# A minibinder against a DUF4065 domain-containing protein from Moraxella bovis

Target sequence: MVSSIAVANQFIRLAKQDGKYLTPMQILKLVYIAHGWSYGFFNKPLIDDTIEAWKYGPVIPELYQTIKKYGNTEITQDISYPWLGIGNILNNNQLDDDQQKVVNFVYKKYGHFDGIQLSMLTHQNNTPWSEIFNPHSWGDVIPNHTIHKHYKQLYNQLVATYEQQHSNNQSTIH

Starting binder, 80 residues: MLTKEEAIERFIELMAKKGISYEVVEDENGEPIVVSSDPDRPVFPAEPVAAYILSAKDDLADESKSPYDREEERRKRRRR

Modelled complex:
Amino acid sequence: MVSSIAVANQFIRLAKQDGKYLTPMQILKLVYIAHGWSYGFFNKPLIDDTIEAWKYGPVIPELYQTIKKYGNTEITQDISYPWLGIGNILNNNQLDDDQQKVVNFVYKKYGHFDGIQLSMLTHQNNTPWSEIFNPHSWGDVIPNHTIHKHYKQLYNQLVATYEQQHSNNQSTIH
Amino acid sequence: MLTKEEAIERFIELMAKKGISYEVVEDENGEPIVVSSDPDRPVFPAEPVAAYILSAKDDLADESKSPYDREEERRKRRRR
């Protein structure tokens, strides 16, 4: 597992390579979605942060507190760890090969979505958020088990779609 | 006070300012949905879109803050 800030900085770097910048809302949602797809692809968590069900979808409160100073403006540089030295930053910011593959996948699939689109996507019915969210309570934790179940279903759908396309190609080549 | 139709139009205008085209169409069952000209972008039922805009209009009004800032402020006030 890595810090949510390390994952956020990887998204910022990927966006820069595309000649783009991301807003705080995009970053919050992309990091959550990457945590979900880490369960989908590899059956393991990406981040060690707590995830809460808020009115506008899942939020990582520690990451939110770190980036709320940017308001709605685009984030153009890596987010700093105010409590960590340079050596600790290097150790905490390194994603392993599987983690990087998940972040690359999520960026390709979701990185061009606006923050409002990502917010609406992640707090629909039949999501981990919808299983937990209660408008009469505050900041209920979305359990990793619930996130794992949902994103494993999405992964299985992805694999089924891929196999169908390759089965059709084999039929054509016959 | 925004109607549902006005809220959906506000969403379409907001997305258009960001270069994202959406329009209202009907699905197979005659239910209204919002669909982008970019097929990679998500499709949403119109009712949840309207509900989002109606719910978030005050939270989105201050472009210097995210809607989460307003939600956090409300949560802090209730805990006092």
């Amino acid at each position: 597992m890595v810090s949510s800030i390390a994952v956020a900085n990887q998204f910022i770097r990927l966006a820069k390579q595309d000649g783009k910048y991301l807003t705080p809302m995009q970053i919050l949602k992309l990091v959550y979605i990457a945590h979900g797809w880490s369960y989908g692809f590899f059956n393991k968590p990406l981040i060690d942060d707590t995830i809460e069900a808020w009115k506008y979808g899942p939020v990582i409160p520690e990451l939110y507190q770190t980036i709320k100073k940017y308001g709605n403006t685009e984030i153009t540089q890596d987010i700093s760890y105010p409590w960590l030295g340079i050596g600790n930053i290097l150790n905490n910011n390194q994603l392993d090969d599987d983690q990087q593959k998940v972040v690359n996948f999520v960026y390709k699939k979701y990185g061009h979505f606006d923050g409002i689109q990502l917010s609406m996507l992640t707090h629909q019915n039949n999501t981990p958020w919808s299983e937990i969210f209660n408008p009469h309570s505050w900041g209920d934790v979305i359990p990793n088990h619930t996130i794992h179940k949902h994103y494993k279903q999405l992964y299985n759908q992805l694999v089924a779609t891929y196999e169908q396309q390759h089965s059709n190609n084999q039929s054509t080549i016959h | 006070m925004l109607t549902k139709e006005e809220a959906i139009e506000r969403f379409i205008e907001l997305m258009a300012k960001k270069g994202i085209s959406y329009e209202v169409v009907e699905d197979e069952n005659g239910e209204p949905i919002v669909v982008s000209s970019d097929p990679d972008r998500p499709v949403f039922p119109a009712e949840p879109v309207a509900a989002y805009i109606l719910s978030a209009k005050d939270d989105l009004a201050d472009e210097s803050k995210s809607p989460y800032d307003r939600e956090e402020e409300r949560r802090k006030r209730r805990r006092r």

The site includes a target helix bearing Ile116, Gln117, Met120 and Leu121, a loop bearing Trp54, Lys55 and Tyr56, and helical surfaces around Met25 and Tyr64. All structures and effects on binding described here come from computation, not experiment.

Each design is built on the current lead, initially the starting binder, and compared with it. Swapped residues always belong to the binder.

## Around the target's Gln117 and Tyr64

The first design swaps arginine 41 to threonine and proline 67 to alanine. Arg41, in a loop, hydrogen-bonds to the target's Gln117 and His112 backbone; Pro67, in helix 3, rests against its Met25 and Tyr56. Owing to these swaps, the complex is predicted to weaken. Thr41 only grazes Gln117 and Ala67 loses Met25, so either smaller side chain could be responsible.

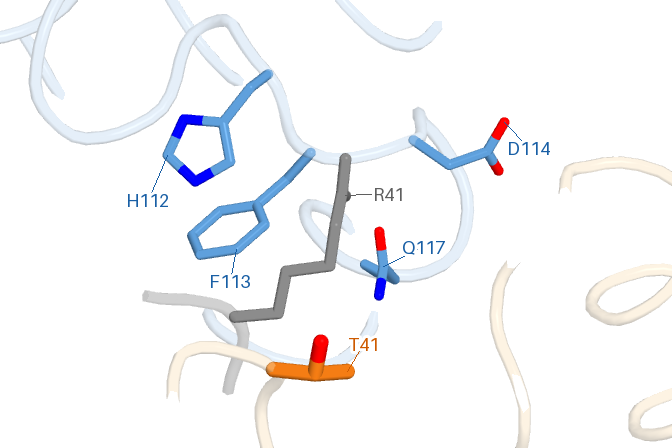
Arginine 41 to threonine near the target's His112 and Gln117, with the old side chain gray, the new one orange and target residues blue. Dashes in these pictures mark polar contacts in a single prediction; the text counts only contacts that most of the models share.

Leucine 14 to glutamate alters a helix 1 residue that lies against the target's Ile116. With this swap, the binder is expected to bind far less avidly. No reliable pose emerges, probably because a charged group suits this hydrophobic contact poorly.

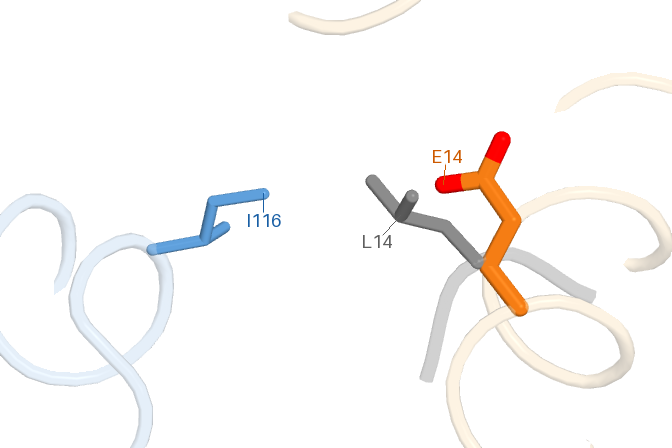
Leucine 14 to glutamate by the target's Ile116, overlaid on the earlier pose.

Arginine 41 to lysine comes with glutamate 72 to glutamine. Glu72, in helix 3, touches the target's Trp54, hydrogen-bonds to Tyr64 and Gln65, and forms a salt bridge with Lys68. This variant is predicted to be much the weaker binder. Its placement is uncertain; losing the salt bridge may matter, but the two swaps cannot be separated.

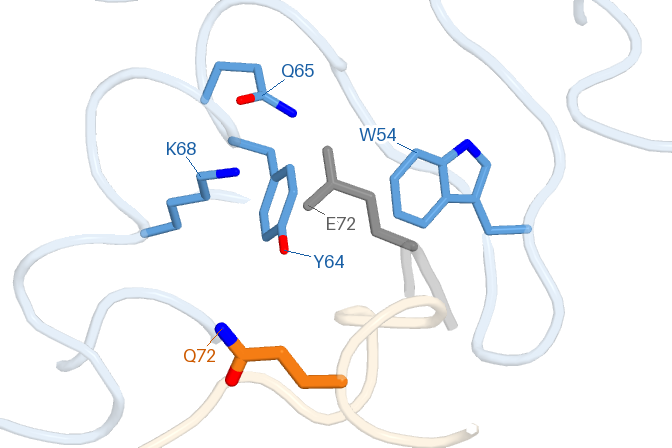
Glutamate 72 to glutamine near the target's Tyr64 and Lys68, overlaid on the earlier pose.

## Along the target's Met120 helix

Tyrosine 52 to phenylalanine removes a hydroxyl from helix 2. Tyr52 hydrogen-bonds to the target's Ser119 and packs against Tyr56, Ile116, Met120 and His123. Swap in phenylalanine and predicted binding stays about the same, leaving the lead unchanged. Only the Ser119 interactions go, suggesting that the ring does the useful work.

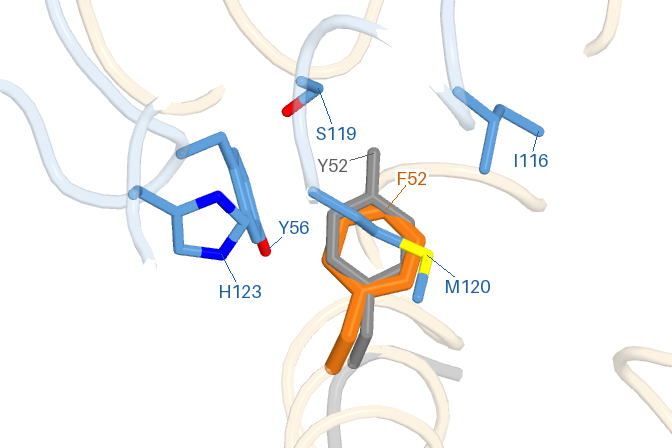
Tyrosine 52 to phenylalanine among the target's Tyr56, Ser119, Met120 and His123.

Valine 49 to tryptophan, where helix 2 just brushes the target's Met120, accompanies glutamate 72 to leucine, at the salt bridge to its Lys68. Owing to the pair, the modelled complex weakens sharply. No pose is dependable; crowding at 49 and lost polar contacts at 72 are both plausible causes.

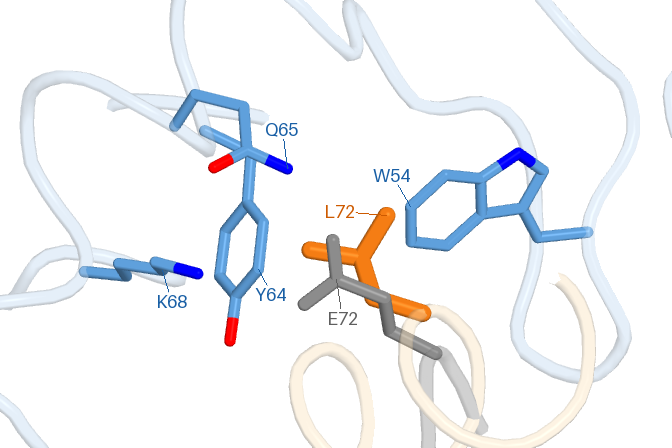
Glutamate 72 to leucine near the target's Trp54, Tyr64, Gln65 and Lys68.

Phenylalanine 44 to tyrosine adds a hydroxyl to a loop residue lying on the target's Gln117, Met120 and Leu121. With tyrosine, the binder is predicted to bind less avidly. Its position is unresolved, but a polar tip may be costly on this largely nonpolar patch.

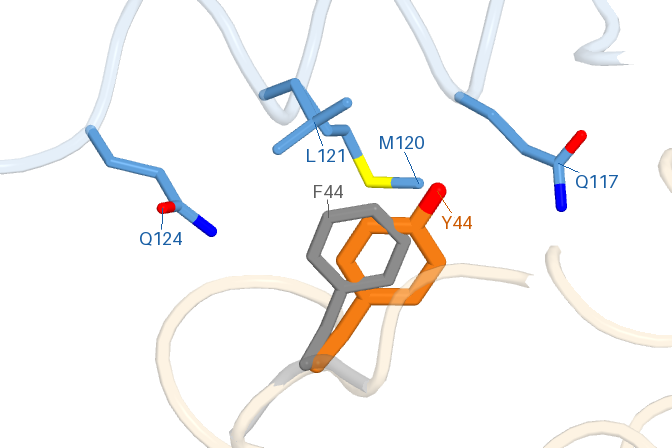
Phenylalanine 44 to tyrosine by the target's Met120 and Leu121, overlaid on the earlier pose.

Phenylalanine 44 to leucine is paired with serine 64 to alanine, in a loop that skims the target's Gly71 and Asn72. The variant is computed to be a far weaker binder, with no trustworthy pose. Since Ser64 makes so little contact, the missing ring is the likelier cause, though it is not isolated.

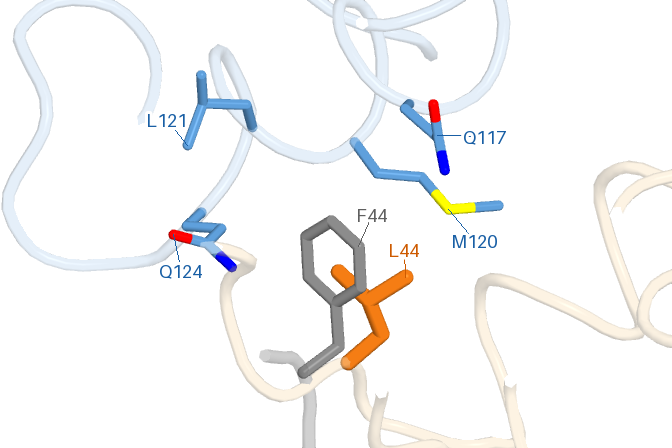
Phenylalanine 44 to leucine near the target's Gln117, Met120 and Leu121.

## Helix 3 and the binder's loops

Tyrosine 68 to methionine and glutamate 71 to methionine both alter helix 3. Tyr68 nestles among the target's Met25, Leu28, Trp54, Tyr56, Val59 and Tyr64, hydrogen-bonding to Lys29 and the Tyr56 backbone. Glu71 lies against its Trp54 and Lys55 and bonds to the Lys55 backbone. Swap in both methionines and the binder ends up weaker in prediction. Without a reliable pose, neither swap can be singled out.

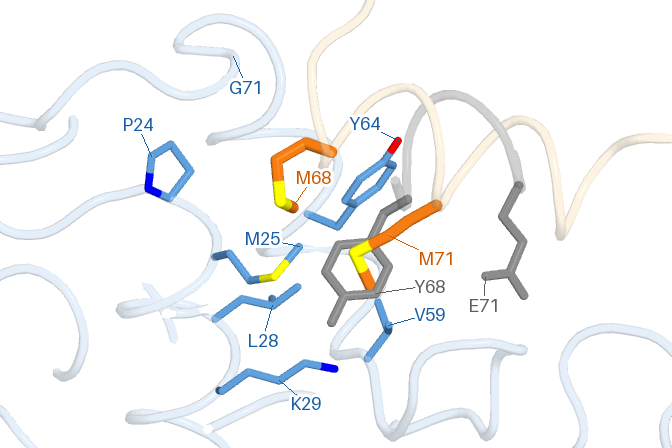
Tyrosine 68 and glutamate 71 to methionine, with the target's Met25, Leu28, Lys29 and Tyr64.

Proline 42 to phenylalanine replaces a loop residue tucked against the target's Phe113, Gln117 and Leu121, while glutamate 72 to methionine removes the charge facing its Lys68. Owing to these swaps, the complex is predicted to weaken greatly, and no clear pose is found. Each Glu72 replacement has fared badly, though always alongside another swap.

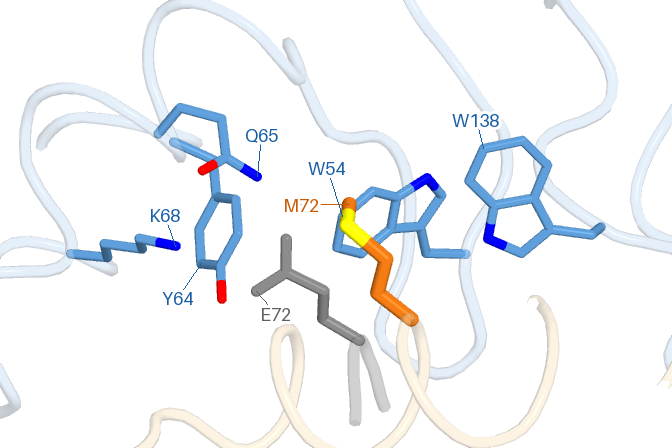
Glutamate 72 to methionine near the target's Trp54, Tyr64 and Lys68.

Proline 67 to leucine revisits the contact with the target's Met25 and Tyr56. With leucine, the binder is expected to bind more avidly, and this design becomes the current lead. Leu67 keeps both partners, although a few contacts elsewhere lapse. Its larger hydrophobic side chain may cover them better than proline or alanine does.

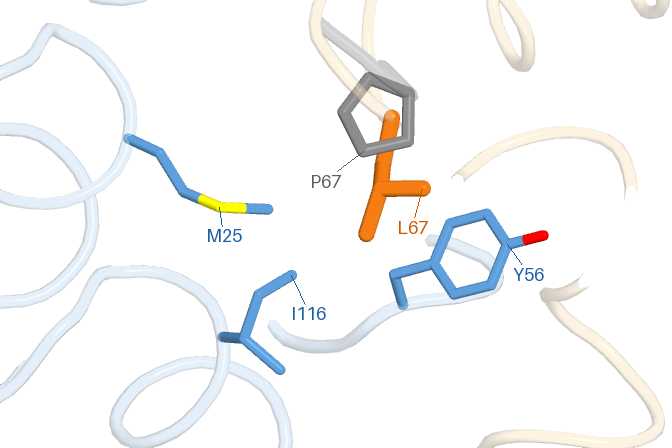
Proline 67 to leucine beside the target's Met25 and Tyr56.

Arginine 74 to phenylalanine removes a positive charge in helix 3 near the target's like-charged Lys55. The variant is predicted to be neither stronger nor weaker, and is set aside. Phe74 meets the target's Trp138, but this contact and the relief of repulsion apparently add little.

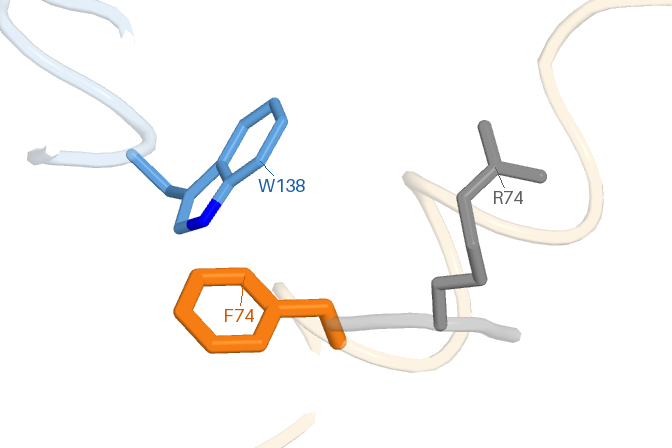
Arginine 74 to phenylalanine by the target's Trp138, with the old binder overlaid on the new pose.

Tyrosine 52 to phenylalanine and tyrosine 68 to methionine now come together, replacing residues that hydrogen-bond to the target's Ser119 and Lys29, respectively. Swap in both and the binder ends up stronger in the model, becoming the current lead. Phe52 regains the target's Ile116, while Met68 sits among its Met25, Leu28, Val59 and Tyr64. Flexible methionine may suit this hydrophobic pocket, which would cast suspicion on Met71 in the earlier pairing. However, neither swap is tested alone on this lead.

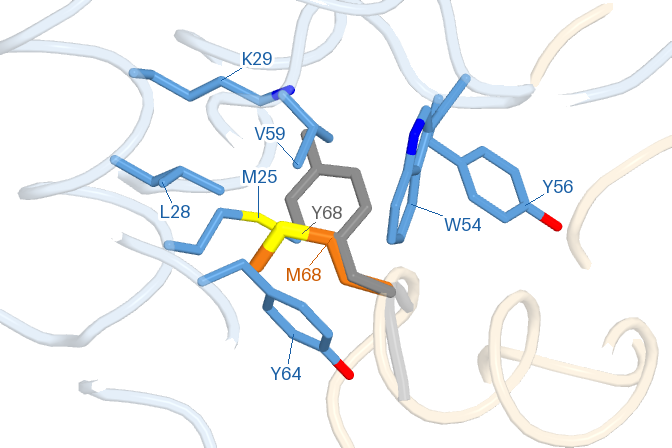
Tyrosine 68 to methionine among the target's Met25, Leu28, Val59 and Tyr64.

## Helix 2 and its neighbors

Alanine 56 to asparagine, in helix 2 against the target's Tyr56, accompanies arginine 75 to glutamate, in helix 3 against its Trp138. Owing to the pair, the predicted complex weakens greatly. Both contacts persist and Asn56 adds a hydrogen bond, while the binder's Asp59 stops packing on Tyr56. These changes hardly explain the drop, though glutamate cannot offer tryptophan the cation–π attraction that arginine can.

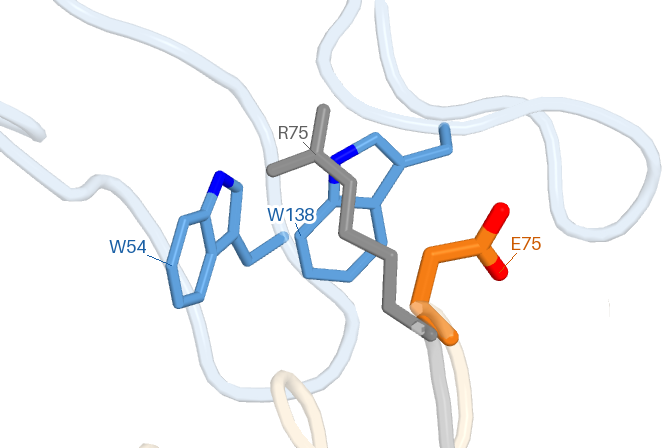
Arginine 75 to glutamate near the target's Trp54 and Trp138.

Valine 49 to isoleucine slightly enlarges a residue now resting on the target's Met120. With isoleucine, the binder is predicted to bind far less avidly. The contact remains and offers no explanation; the tryptophan design also fits the idea that room here is limited.

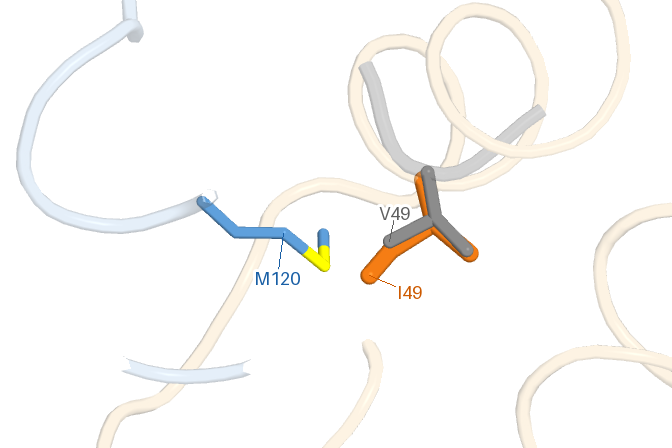
Valine 49 to isoleucine beside the target's Met120.

Serine 55 to aspartate alters a helix 2 residue whose backbone hydrogen-bonds to the target's Lys55. The variant is computed to bind about as well as the lead and is not kept. Asp55 forms a salt bridge with Lys55, perhaps gaining no more than it costs to shed water.

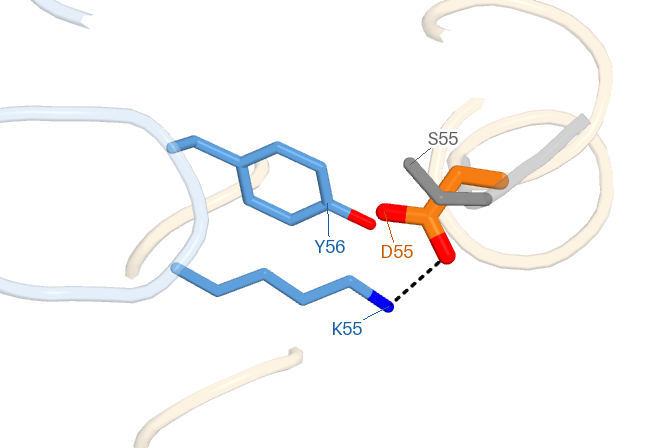
Serine 55 to aspartate near the target's Lys55 and Tyr56.

## Partners of the target's Gln117 and Ile116

Tyrosine 22 to arginine replaces a strand residue that hydrogen-bonds to the target's Gln117. Swap in arginine and the binder is expected to end up much weaker. No convincing pose appears; tyrosine's rigid ring may position that bond or support the binder's fold.

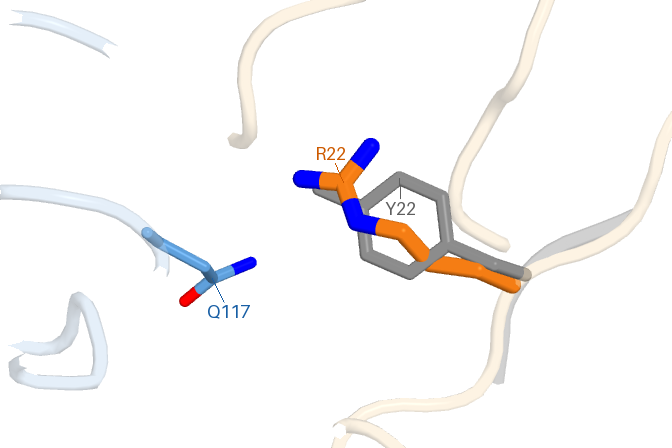
Tyrosine 22 to arginine by the target's Gln117, overlaid on the earlier pose.

Arginine 41 to glutamine, at the contact with the target's His112 and Gln117, joins proline 48 to phenylalanine, at a helix 2 position with no lasting target contact. Owing to these swaps, the modelled complex strengthens greatly, giving a new lead. Gln41 keeps only the Gln117 bond, so arginine is evidently dispensable here. Phe48 reaches the target's Met120, His123 and Gln124; the binder's Leu60 gains Ile116, while its Val49 leaves Met120. The added aromatic packing is a plausible cause, but neither swap is isolated.

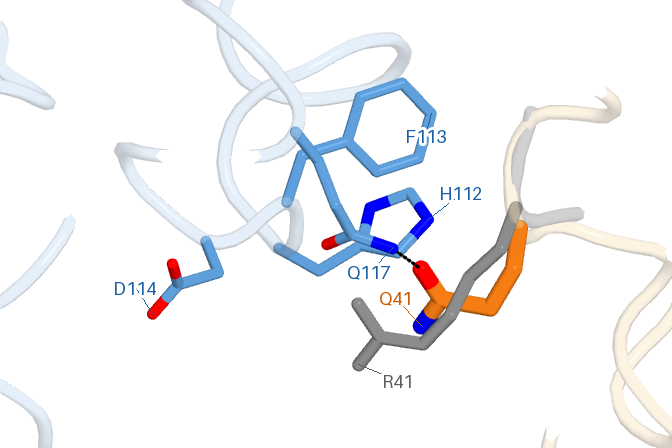
Arginine 41 to glutamine near the target's His112 and Gln117.

Leucine 60 to tyrosine alters that helix 2 contact with the target's Ile116, alongside glutamate 63 to threonine, in a loop whose backbone bonds to its Asn72. With both swaps, the binder is predicted to bind far less avidly. Tyr60 finds no steady partner and Thr63 only skims Asn72; either loss could contribute.

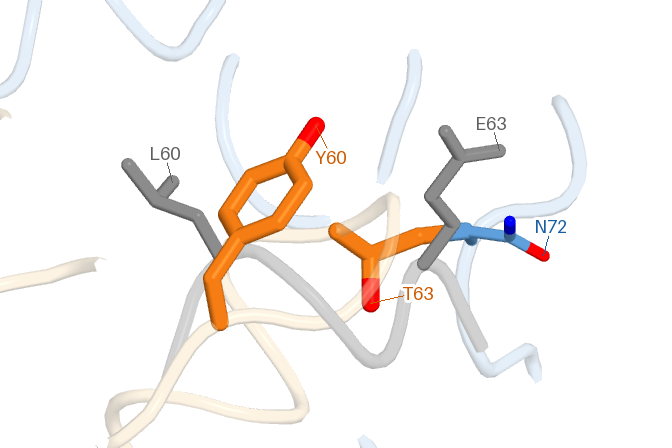
Glutamate 63 to threonine and leucine 60 to tyrosine, with the target's Asn72 and the old binder overlaid on the new pose.

## What this target asks of a binder

The best design carries Gln41, Phe48, Phe52, Leu67 and Met68. Its interface is confidently modelled, and it is predicted to bind far more strongly than the starting binder.

Final sequence: MLTKEEAIERFIELMAKKGISYEVVEDENGEPIVVSSDPDQPVFPAEFVAAFILSAKDDLADESKSLMDREEERRKRRRR

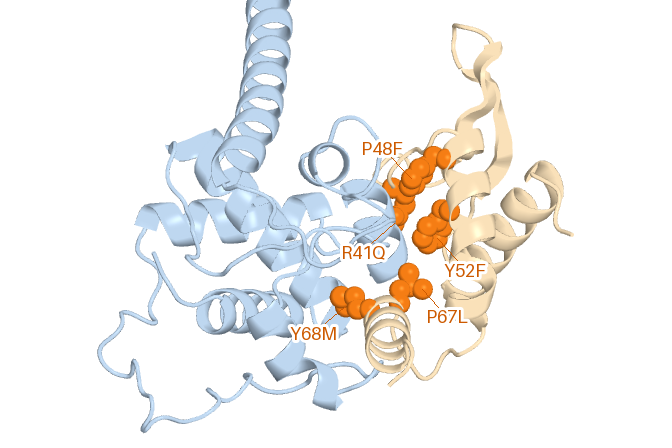
The final complex, with the target pale blue, the binder pale orange and side chains differing from the start as orange spheres.

The predictions favor hydrophobic coverage of two regions. Along the target's Ile116, Met120 and Leu121, they favor the binder's Leu14 and phenylalanines at 44, 48 and 52. Around the target's Met25, they favor leucine at 67 and probably methionine at 68. Polar partners worth keeping are the binder's Tyr22 and Gln41 for the target's Gln117, and probably Glu71 and Glu72 for its Lys55 and Lys68. Support for positions 41, 48, 68, 71 and 72 comes only from paired swaps.

The predictions disfavor a negative charge at binder position 14, a hydroxyl on the ring at 44, arginine at 22 and extra bulk at 49. A new salt bridge at 55 or aromatic contact at 74 brings no expected gain.